# Fitting a nanobody to a LuxR family regulator

How can one binder satisfy a surface where positive charges, negative charges and greasy side chains sit side by side? That is the problem posed by this site on a LuxR family transcriptional regulator from Alicyclobacillus ferrooxydans. All structures and changes in binding described here are computed, not measured.

Target sequence: MKYQEQKTQAGVYHIKNKRNQLSFVDSTRNINTIQRQRFMLEHHTHPNKSLQADWDKFGADAFAFEVLEILEKEPDEYYDLKGSLKKLKEKWVQQLQPVGHTGY

Starting nanobody: QVQLVESGGGSVQAGGSLRLSCAASGVTFRILEMGWFRQAPGKQREFVAAIDVNDGSTYYADSVKGRFTITRDNAKNTMYLQMDSLKPEDTAVYYCNAFARSGGPKFFLYWGQGTQVTVSS

Modelled complex:
């Protein structure tokens, strides 16, 4: 278990539109998926259509990709990774209180 | 850790001006961005203005462009919101926030307690 931790950091990130401060907040088992998010936006294939529309409208430079928090996991196999990520994401969504209450 | 304290709120007639301040203390954290949000009774909190601490870029909600000006005094770790040509619809509690880091990869989001702005018609 511990020998695998170096490359698979779980956590919560957001893609923030700096022009209006709306955020797309998501959790992931592997924070490297942020690069996949950028790839999808650049190729117009992102599943979040309102985020894709604003990306296309304002351009990549209007957006910040930020790792908000890395999940601090228990060191054993009984840890509820999925539940802990859900709680962490809900915390960040609530803290950000996106304009329009729906965010992306 | 960062603490944010707003000041400068109050009551003013429509067309008047107010200047809000947001003082940041606990400067062991590096502040990356600061902003102003507001919340009127019965409404969701909405974005007003933001400033990038690194390059000084500013951003404004459409409803306040041309009337509000955000600035920052880096030496005092204080952000200001100059609010001119105030309208009754600007009445709200105004909150500042800050994104910060403490040497690691983790971000911290801090909110102030809010300051009331009331604009009478």
């Amino acid at each position: 278990m511990k020998y695998q931790e170096q490359k698979t950091q779980a956590g919560v990130y957001h893609i923030k539109n700096k022009r209006n401060q709306l955020s797309f907040v998501d959790s992931t088992r592997n924070i490297n998926t942020i690069q996949r998010q950028r790839f999808m936006l650049e190729h117009h294939t992102h599943p979040n259509k309102s985020l894709q529309a604003d990306w296309d409208k304002f351009g990549a430079d209007a957006f910040a990709f930020e790792v908000l928090e890395i999940l601090e996991k228990e060191p054993d196999e009984y840890y509820d990774l999925k539940g802990s990520l859900k709680k962490l994401k809900e915390k960040w969504v609530q803290q950000l209180q996106p304009v329009g209450h729906t965010g992306y | 850790q960062v603490q944010l304290v707003e000041s400068g709120g109050g009551s003013v007639q429509a067309g008047g001006s107010l200047r809000l301040s947001c003082a940041a203390s606990g400067v062991t954290f590096r502040i990356l961005e600061m902003g102003w949000f507001r919340q009127a009774p019965g409404k969701q909190r909405e974005f007003v203005a933001a400033i990038d601490v690194n390059d000084g870029s500013t951003y404004y909600a459409d409803s306040v462009k041309g009337r509000f000006t955000i600035t920052r005094d880096n030496a005092k770790n204080t952000m200001y919101l100059q609010m001119d040509s105030l309208k009754p619809e600007d009445t709200a509690v105004y909150y500042c926030n800050a994104f910060a880091r403490s040497g690691g990869p983790k971000f911290f989001l801090y909110w102030g307690q809010g300051t009331q702005v009331t604009v009478s018609s």

Numbering runs sequentially along each chain, not by an antibody scheme. The target presents strands carrying Lys16, Glu66, Leu68 and Glu69, a loop with Lys18 and Arg19, and a helix with Trp92, Gln95 and Leu96. Each round edits the nanobody's parent sequence, the best design so far, and is judged against it.

## Round 1

The predicted binding outlook for Tyr59Leu with Leu109Asn is negative. In the parent, Tyr59 of CDR2 rests against target Lys18 and Arg19, while Leu109 of CDR3 lies on target Gln95 and Leu96. Losing a ring and a greasy side chain may weaken both patches, but the variant cannot be placed confidently.

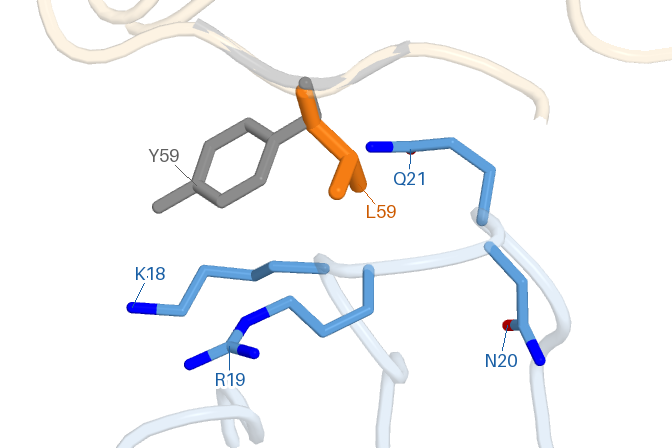
Tyr59Leu overlaid on the parent's pose near target Lys18 and Arg19, with the old side chain gray, the new orange and target residues blue. The close-ups each come from a single predicted structure, whose polar contacts are dashed; the text counts only contacts that most of the models share.

## Round 2

What Phe99Tyr and Phe107Val do, basically, is reduce predicted binding. Both sit in CDR3: Phe99 contacts target Leu68, and Phe107 covers target Glu66 and Val67 while hydrogen bonding to Leu68, backbone to backbone. An added hydroxyl or a lost ring could disturb this fit; no reliable pose emerges to tell us.

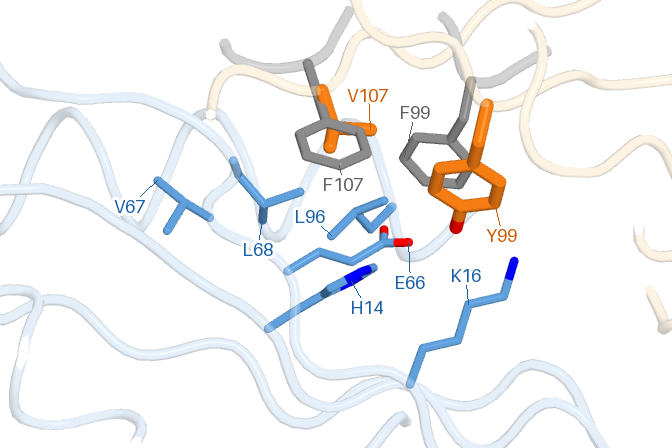
Phe99Tyr and Phe107Val near target Glu66, Val67 and Leu68.

## Round 3

Modelled binding after Pro105Gly and Lys106Arg is reduced. In CDR3, Pro105 grazes target Val67, and Lys106 forms a salt bridge with target Glu69. Arginine keeps the charge but changes its shape, and glycine may loosen the loop. The new pose is uncertain.

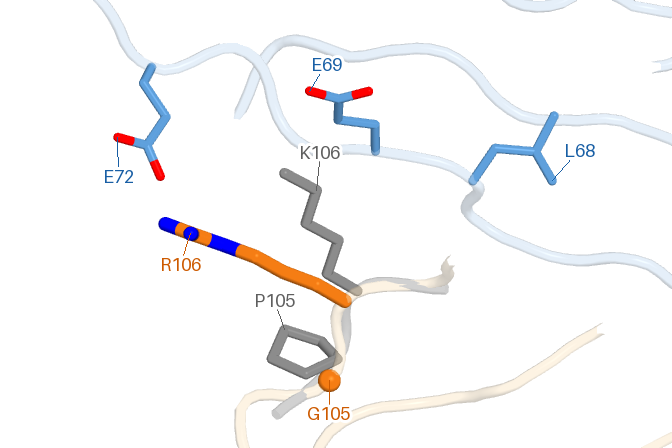
Pro105Gly and Lys106Arg overlaid on the parent's pose near target Glu69.

## Round 4

With Glu33Trp and Phe107Asn engineered in, the target is expected to find the nanobody a looser partner. CDR1 gives up Glu33's salt bridge to target Lys16, and a small polar amide replaces the ring over the target's strand. Without a trustworthy pose, either could be responsible.

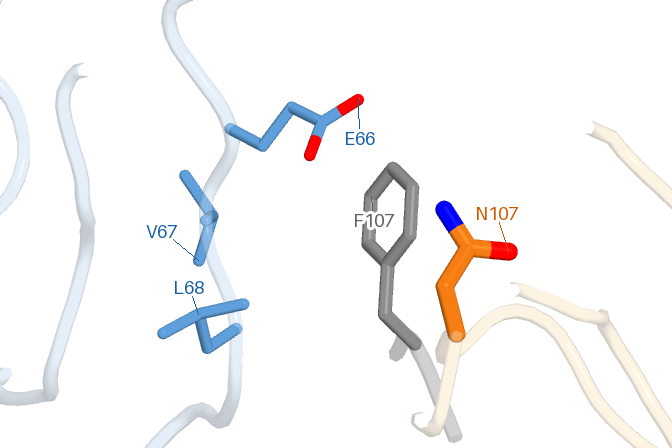
Phe107Asn overlaid on the parent's pose beside target Glu66, Val67 and Leu68.

## Round 5

The nanobody with Ala50Gly and Phe107Glu is predicted to bind less tightly than the parent sequence. Ala50, in CDR2, only brushes target Gln21. A glutamate at 107 could be repelled by target Glu66, though the model settles on no clear arrangement.

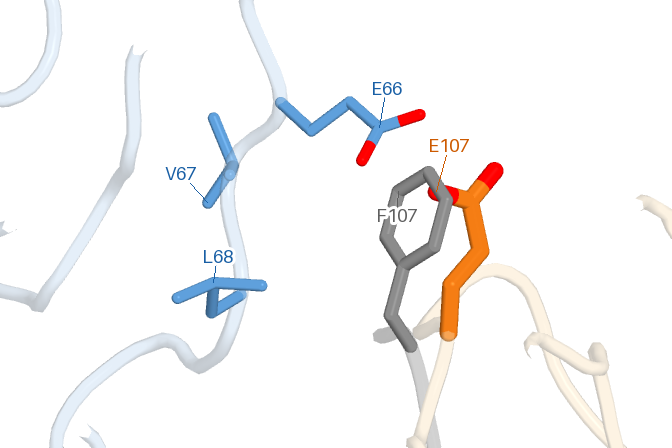
Phe107Glu overlaid on the parent's pose beside target Glu66, Val67 and Leu68.

## Round 6

Carrying Lys106Arg and Leu109Gly, the nanobody underperforms the parent sequence in predicted binding. The salt-bridge partner of target Glu69 changes shape, and glycine leaves no side chain to lie on target Gln95 and Leu96. The complex is too uncertain to separate these effects.

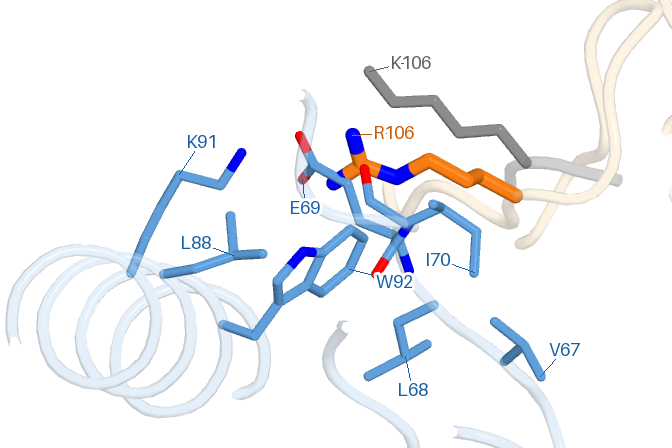
Lys106Arg overlaid on the parent's pose near target Glu69 and Lys91.

## Round 7

For Arg101Ile, Gly104Arg and Lys106Arg, the computed binding outlook is negative. Of these CDR3 residues, only Lys106 holds the target steadily in the parent, and the variant has no dependable pose. Arginine at 106 looks suspect after three setbacks, but it has never been tested alone.

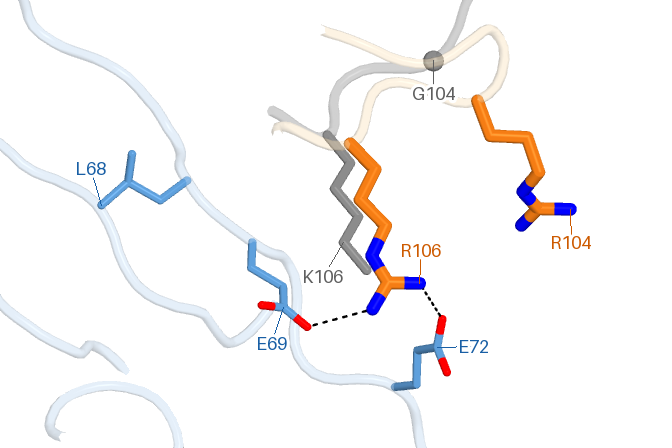
Gly104Arg and Lys106Arg near target Glu69 and Glu72.

## Round 8

Together, Tyr59Arg and Leu109Phe lower predicted binding. Arginine would bring positive charge to target Lys18 and Arg19, where Tyr59 offers a neutral ring, and phenylalanine adds bulk by the target's helix. Repulsion is plausible, but the placement is unresolved.

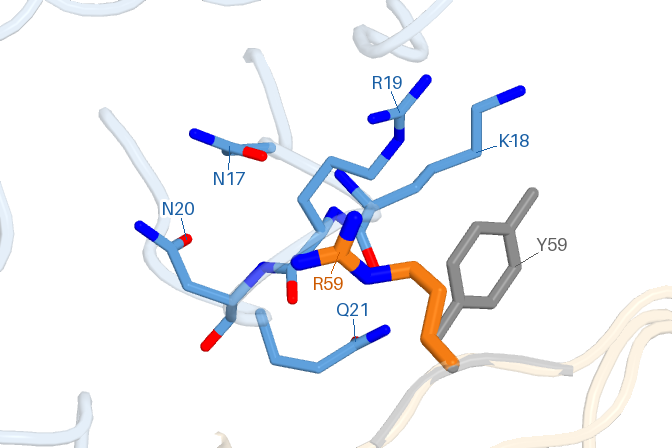
Tyr59Arg overlaid on the parent's pose beside target Lys18 and Arg19.

## Round 9

Predicted binding after Leu32Lys and Phe99Asp is improved, and both edits enter the parent sequence. Position 32, in CDR1, makes no lasting contact either way. Position 99 trades packing on target Leu68 for a salt bridge with target Lys16, which probably outweighs sitting near the like-charged target Glu66. Binder Arg101 also gains a hydrogen bond to the backbone of target Val67, while Phe107 loses its packing there.

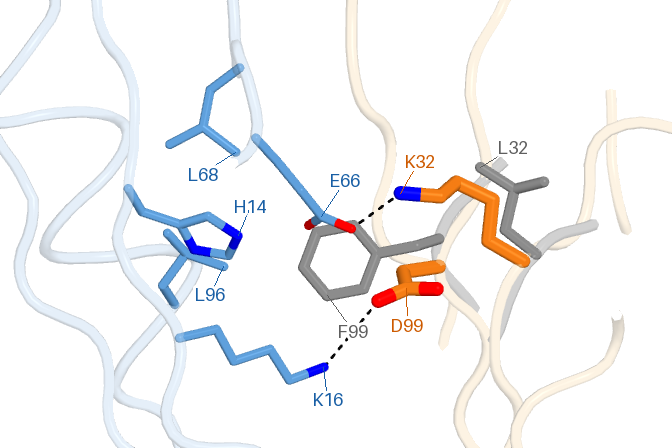
Phe99Asp and Leu32Lys with target Lys16, Glu66 and Leu68.

## Round 10

Given Glu33Thr, Gly103Ser and Gly104Arg, the target should find the modelled nanobody a tighter partner, so all three are kept. Thr33 gives up the salt bridge and only skims target Lys16 and Gln21; perhaps Asp99 makes a second acid unnecessary. In CDR3, Ser103 has no steady contact and Arg104 grazes target Glu72. Pro105 now packs against target Val67 and Phe107 against target His14, suggesting a better-seated loop.

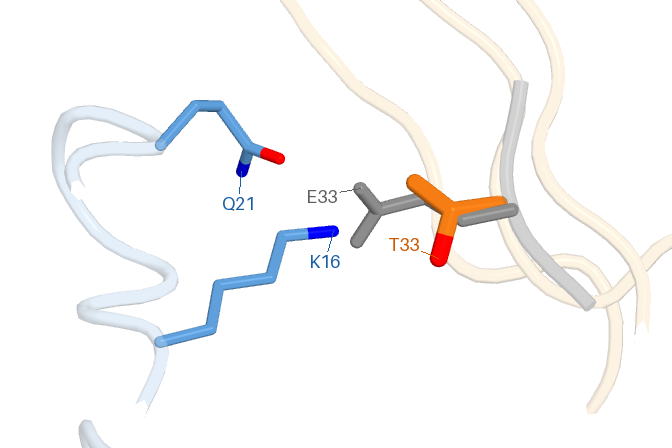
Glu33Thr beside target Lys16 and Gln21.

## Round 11

The nanobody with Thr33Ile, Tyr59Phe and Arg104Phe is expected to bind far less tightly than the parent sequence. All three remove polar groups, near target Lys16, Arg19 and Glu72 respectively. Greasier residues may suit those charged neighbours poorly, but no credible pose confirms this.

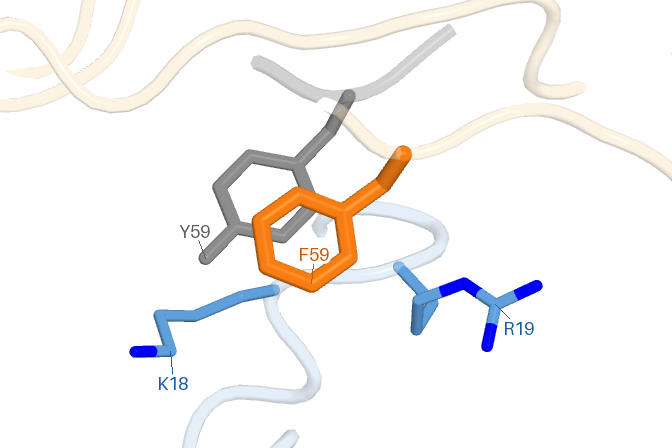
Tyr59Phe beside target Lys18 and Arg19.

## Round 12

Carrying Arg101Thr and Leu109Val, the nanobody roughly matches the parent sequence in predicted binding, and neither edit is kept. Thr101 drops arginine's faint contact with target Glu66 and Val67. The shorter Val109 loses target Gln95 but still reaches Leu96, so a smaller greasy residue seems tolerable in this pairing.

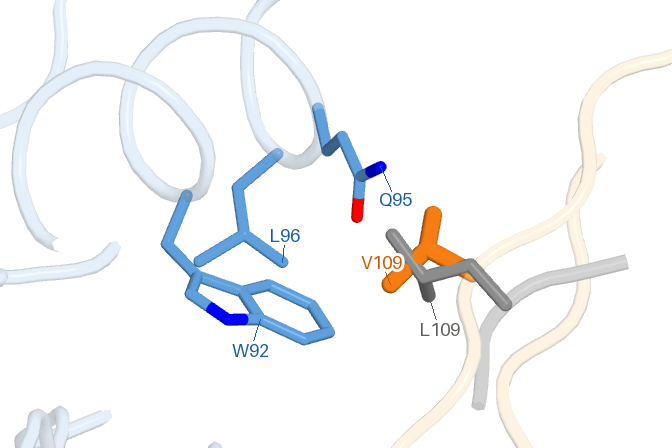
Leu109Val against target Trp92, Gln95 and Leu96.

## Round 13

The predicted binding outlook for Asp99Gln, Arg104Leu and Phe107Val is strongly negative. Gln99 hydrogen bonds to target Lys16 and Glu66 but cannot form a salt bridge, and Leu104 loses the light touch on target Glu72. Val107 keeps the backbone bond and packing with target Leu68, yet misses target His14 and Trp92, which phenylalanine reaches. Lost charge pairing and lost ring coverage may both matter.

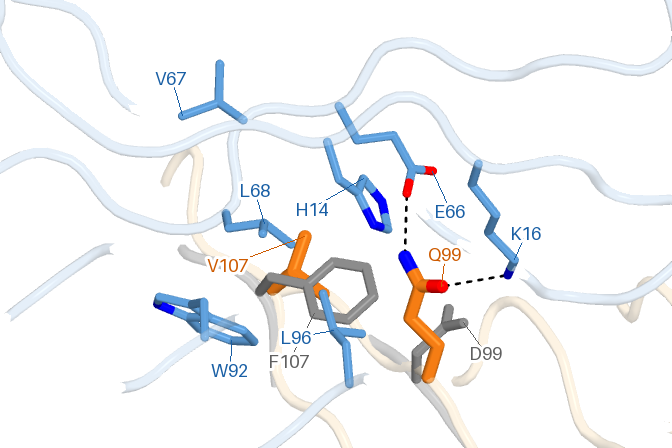
Phe107Val and Asp99Gln among target His14, Lys16, Glu66, Leu68 and Trp92.

## Round 14

What Tyr59Phe and Pro105Ser do is reduce computed binding. Phe59 packs on target Lys18 and Arg19 just as tyrosine does, but Ser105 lets go of target Val67 and Ile70. The salt bridge from Lys106 and the backbone bond from Phe107 also disappear, suggesting that rigid proline holds its neighbours in position.

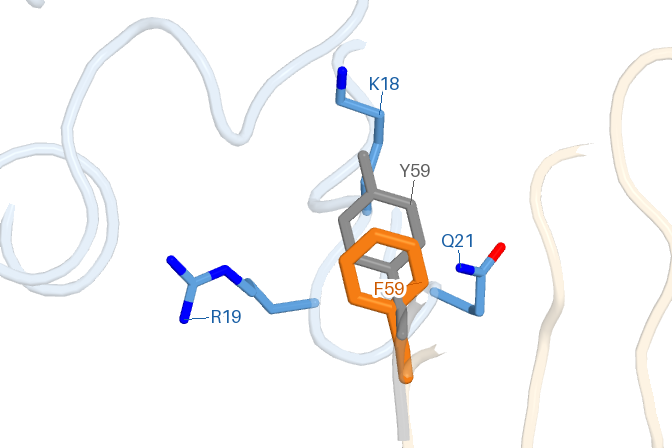
Tyr59Phe beside target Lys18, Arg19 and Gln21.

## Round 15

Modelled binding after Arg101Thr and Phe108Tyr is improved, and both join the parent sequence. Arg101 only grazes target Glu66 and Val67, and neither new CDR3 residue contacts the target steadily. The contacts do not explain this gain.

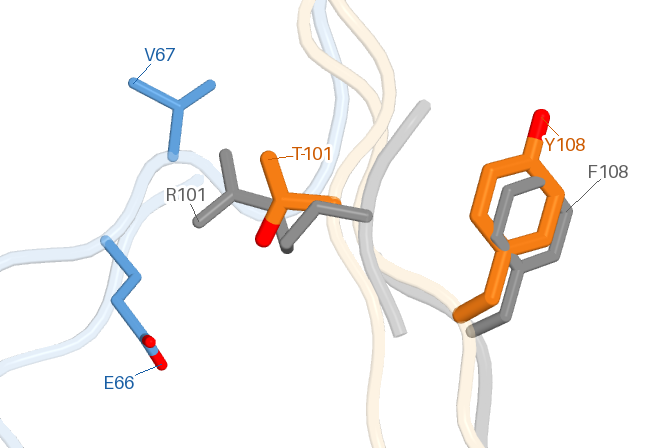
Arg101Thr and Phe108Tyr with target Glu66 and Val67.

## Round 16

With Ala50Met, Asp99Tyr and Pro105Gly, the target is predicted to find the nanobody a much looser partner. The edits add bulk near target Gln21, remove the charge paired with target Lys16, and take away the proline lying on target Val67 and Ile70. No convincing pose remains to apportion the loss.

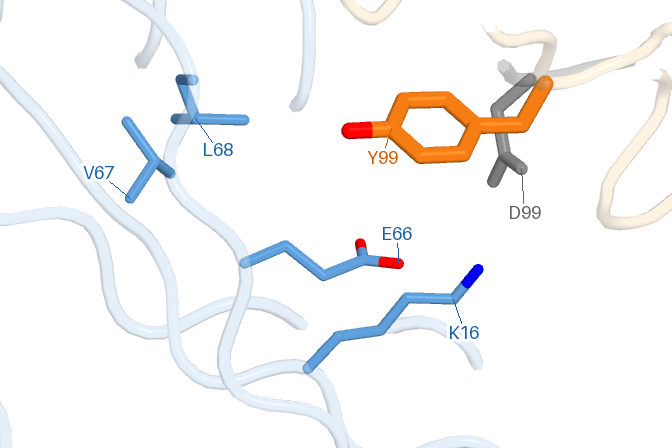
Asp99Tyr overlaid on the parent's pose near target Lys16 and Glu66.

## Round 17

The nanobody with Lys106Tyr, Phe107Met and Leu109Phe is expected to bind far more weakly than the parent sequence. Tyr106 packs on target Glu69 and Ile70 but lacks lysine's charge. Met107 keeps the backbone bond while losing target His14 and Trp92. Phe109 gains packing on target Trp92, Gln95 and Leu96, plus a backbone hydrogen bond to Gln95. These extra helix contacts apparently cannot offset the changes along the strand.

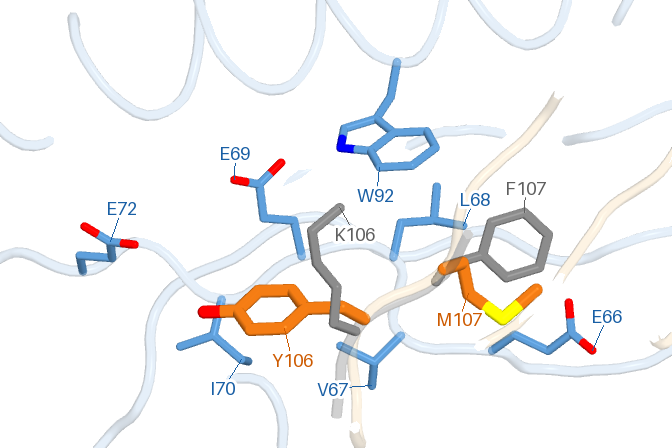
Phe107Met and Lys106Tyr near target Glu66, Leu68, Glu69 and Trp92.

## Round 18

Carrying Thr33Val and Pro105Gly, the nanobody falls short of the parent sequence in predicted binding. Val33, like threonine, scarcely meets the target. Gly105 leaves target Val67 and Ile70, Lys106 comes off target Glu69, and Phe107 loses its backbone bond. The echo of round 14 points to the missing proline.

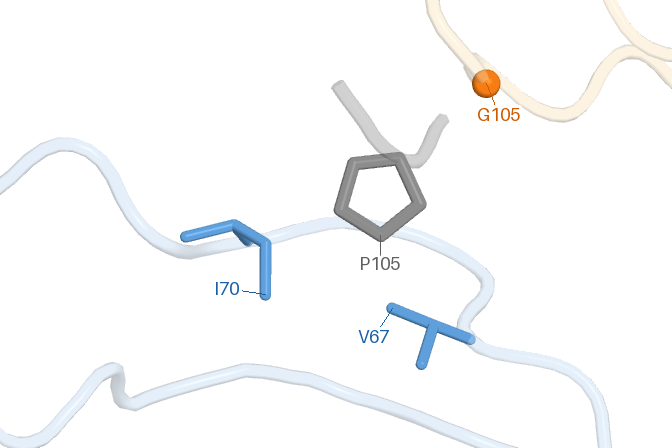
Pro105Gly beside target Val67 and Ile70.

## What this target wants

The best design comes from round 15 and carries Leu32Lys, Glu33Thr, Phe99Asp, Arg101Thr, Gly103Ser, Gly104Arg and Phe108Tyr. It is predicted to bind far better than the starting nanobody, with moderate confidence in its interface.

Final sequence: QVQLVESGGGSVQAGGSLRLSCAASGVTFRIKTMGWFRQAPGKQREFVAAIDVNDGSTYYADSVKGRFTITRDNAKNTMYLQMDSLKPEDTAVYYCNADATSSRPKFYLYWGQGTQVTVSS

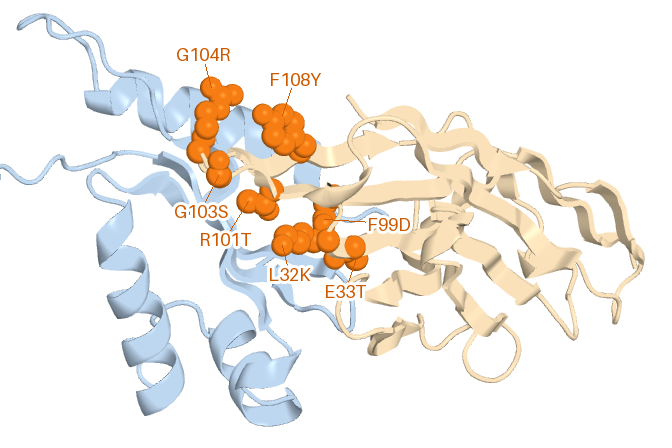
The final complex, with the target pale blue, the nanobody pale orange and side chains changed from the start as orange spheres.

The predictions favor a CDR3 laid along the target's strand. They prefer an acid at 99 for target Lys16, proline at 105 against target Val67 and Ile70, and lysine at 106 beside target Glu69. At 107 they favor phenylalanine, which spans target His14, Glu66, Leu68 and Trp92 while its backbone bonds to Leu68.

Around this core, the modelled nanobody keeps aromatic rings on the target's loop: Tyr59 on Lys18 and Arg19, and framework Phe37 and Phe47 around Gln21. Framework Gln44 and Arg45, never edited, meet target Val99.

The predictions discourage neutralizing Asp99, making 105 flexible, replacing Lys106 or removing the ring at 107, and extra bulk at 109 offers no rescue. Since every round combines edits, these preferences remain inferences about the individual positions.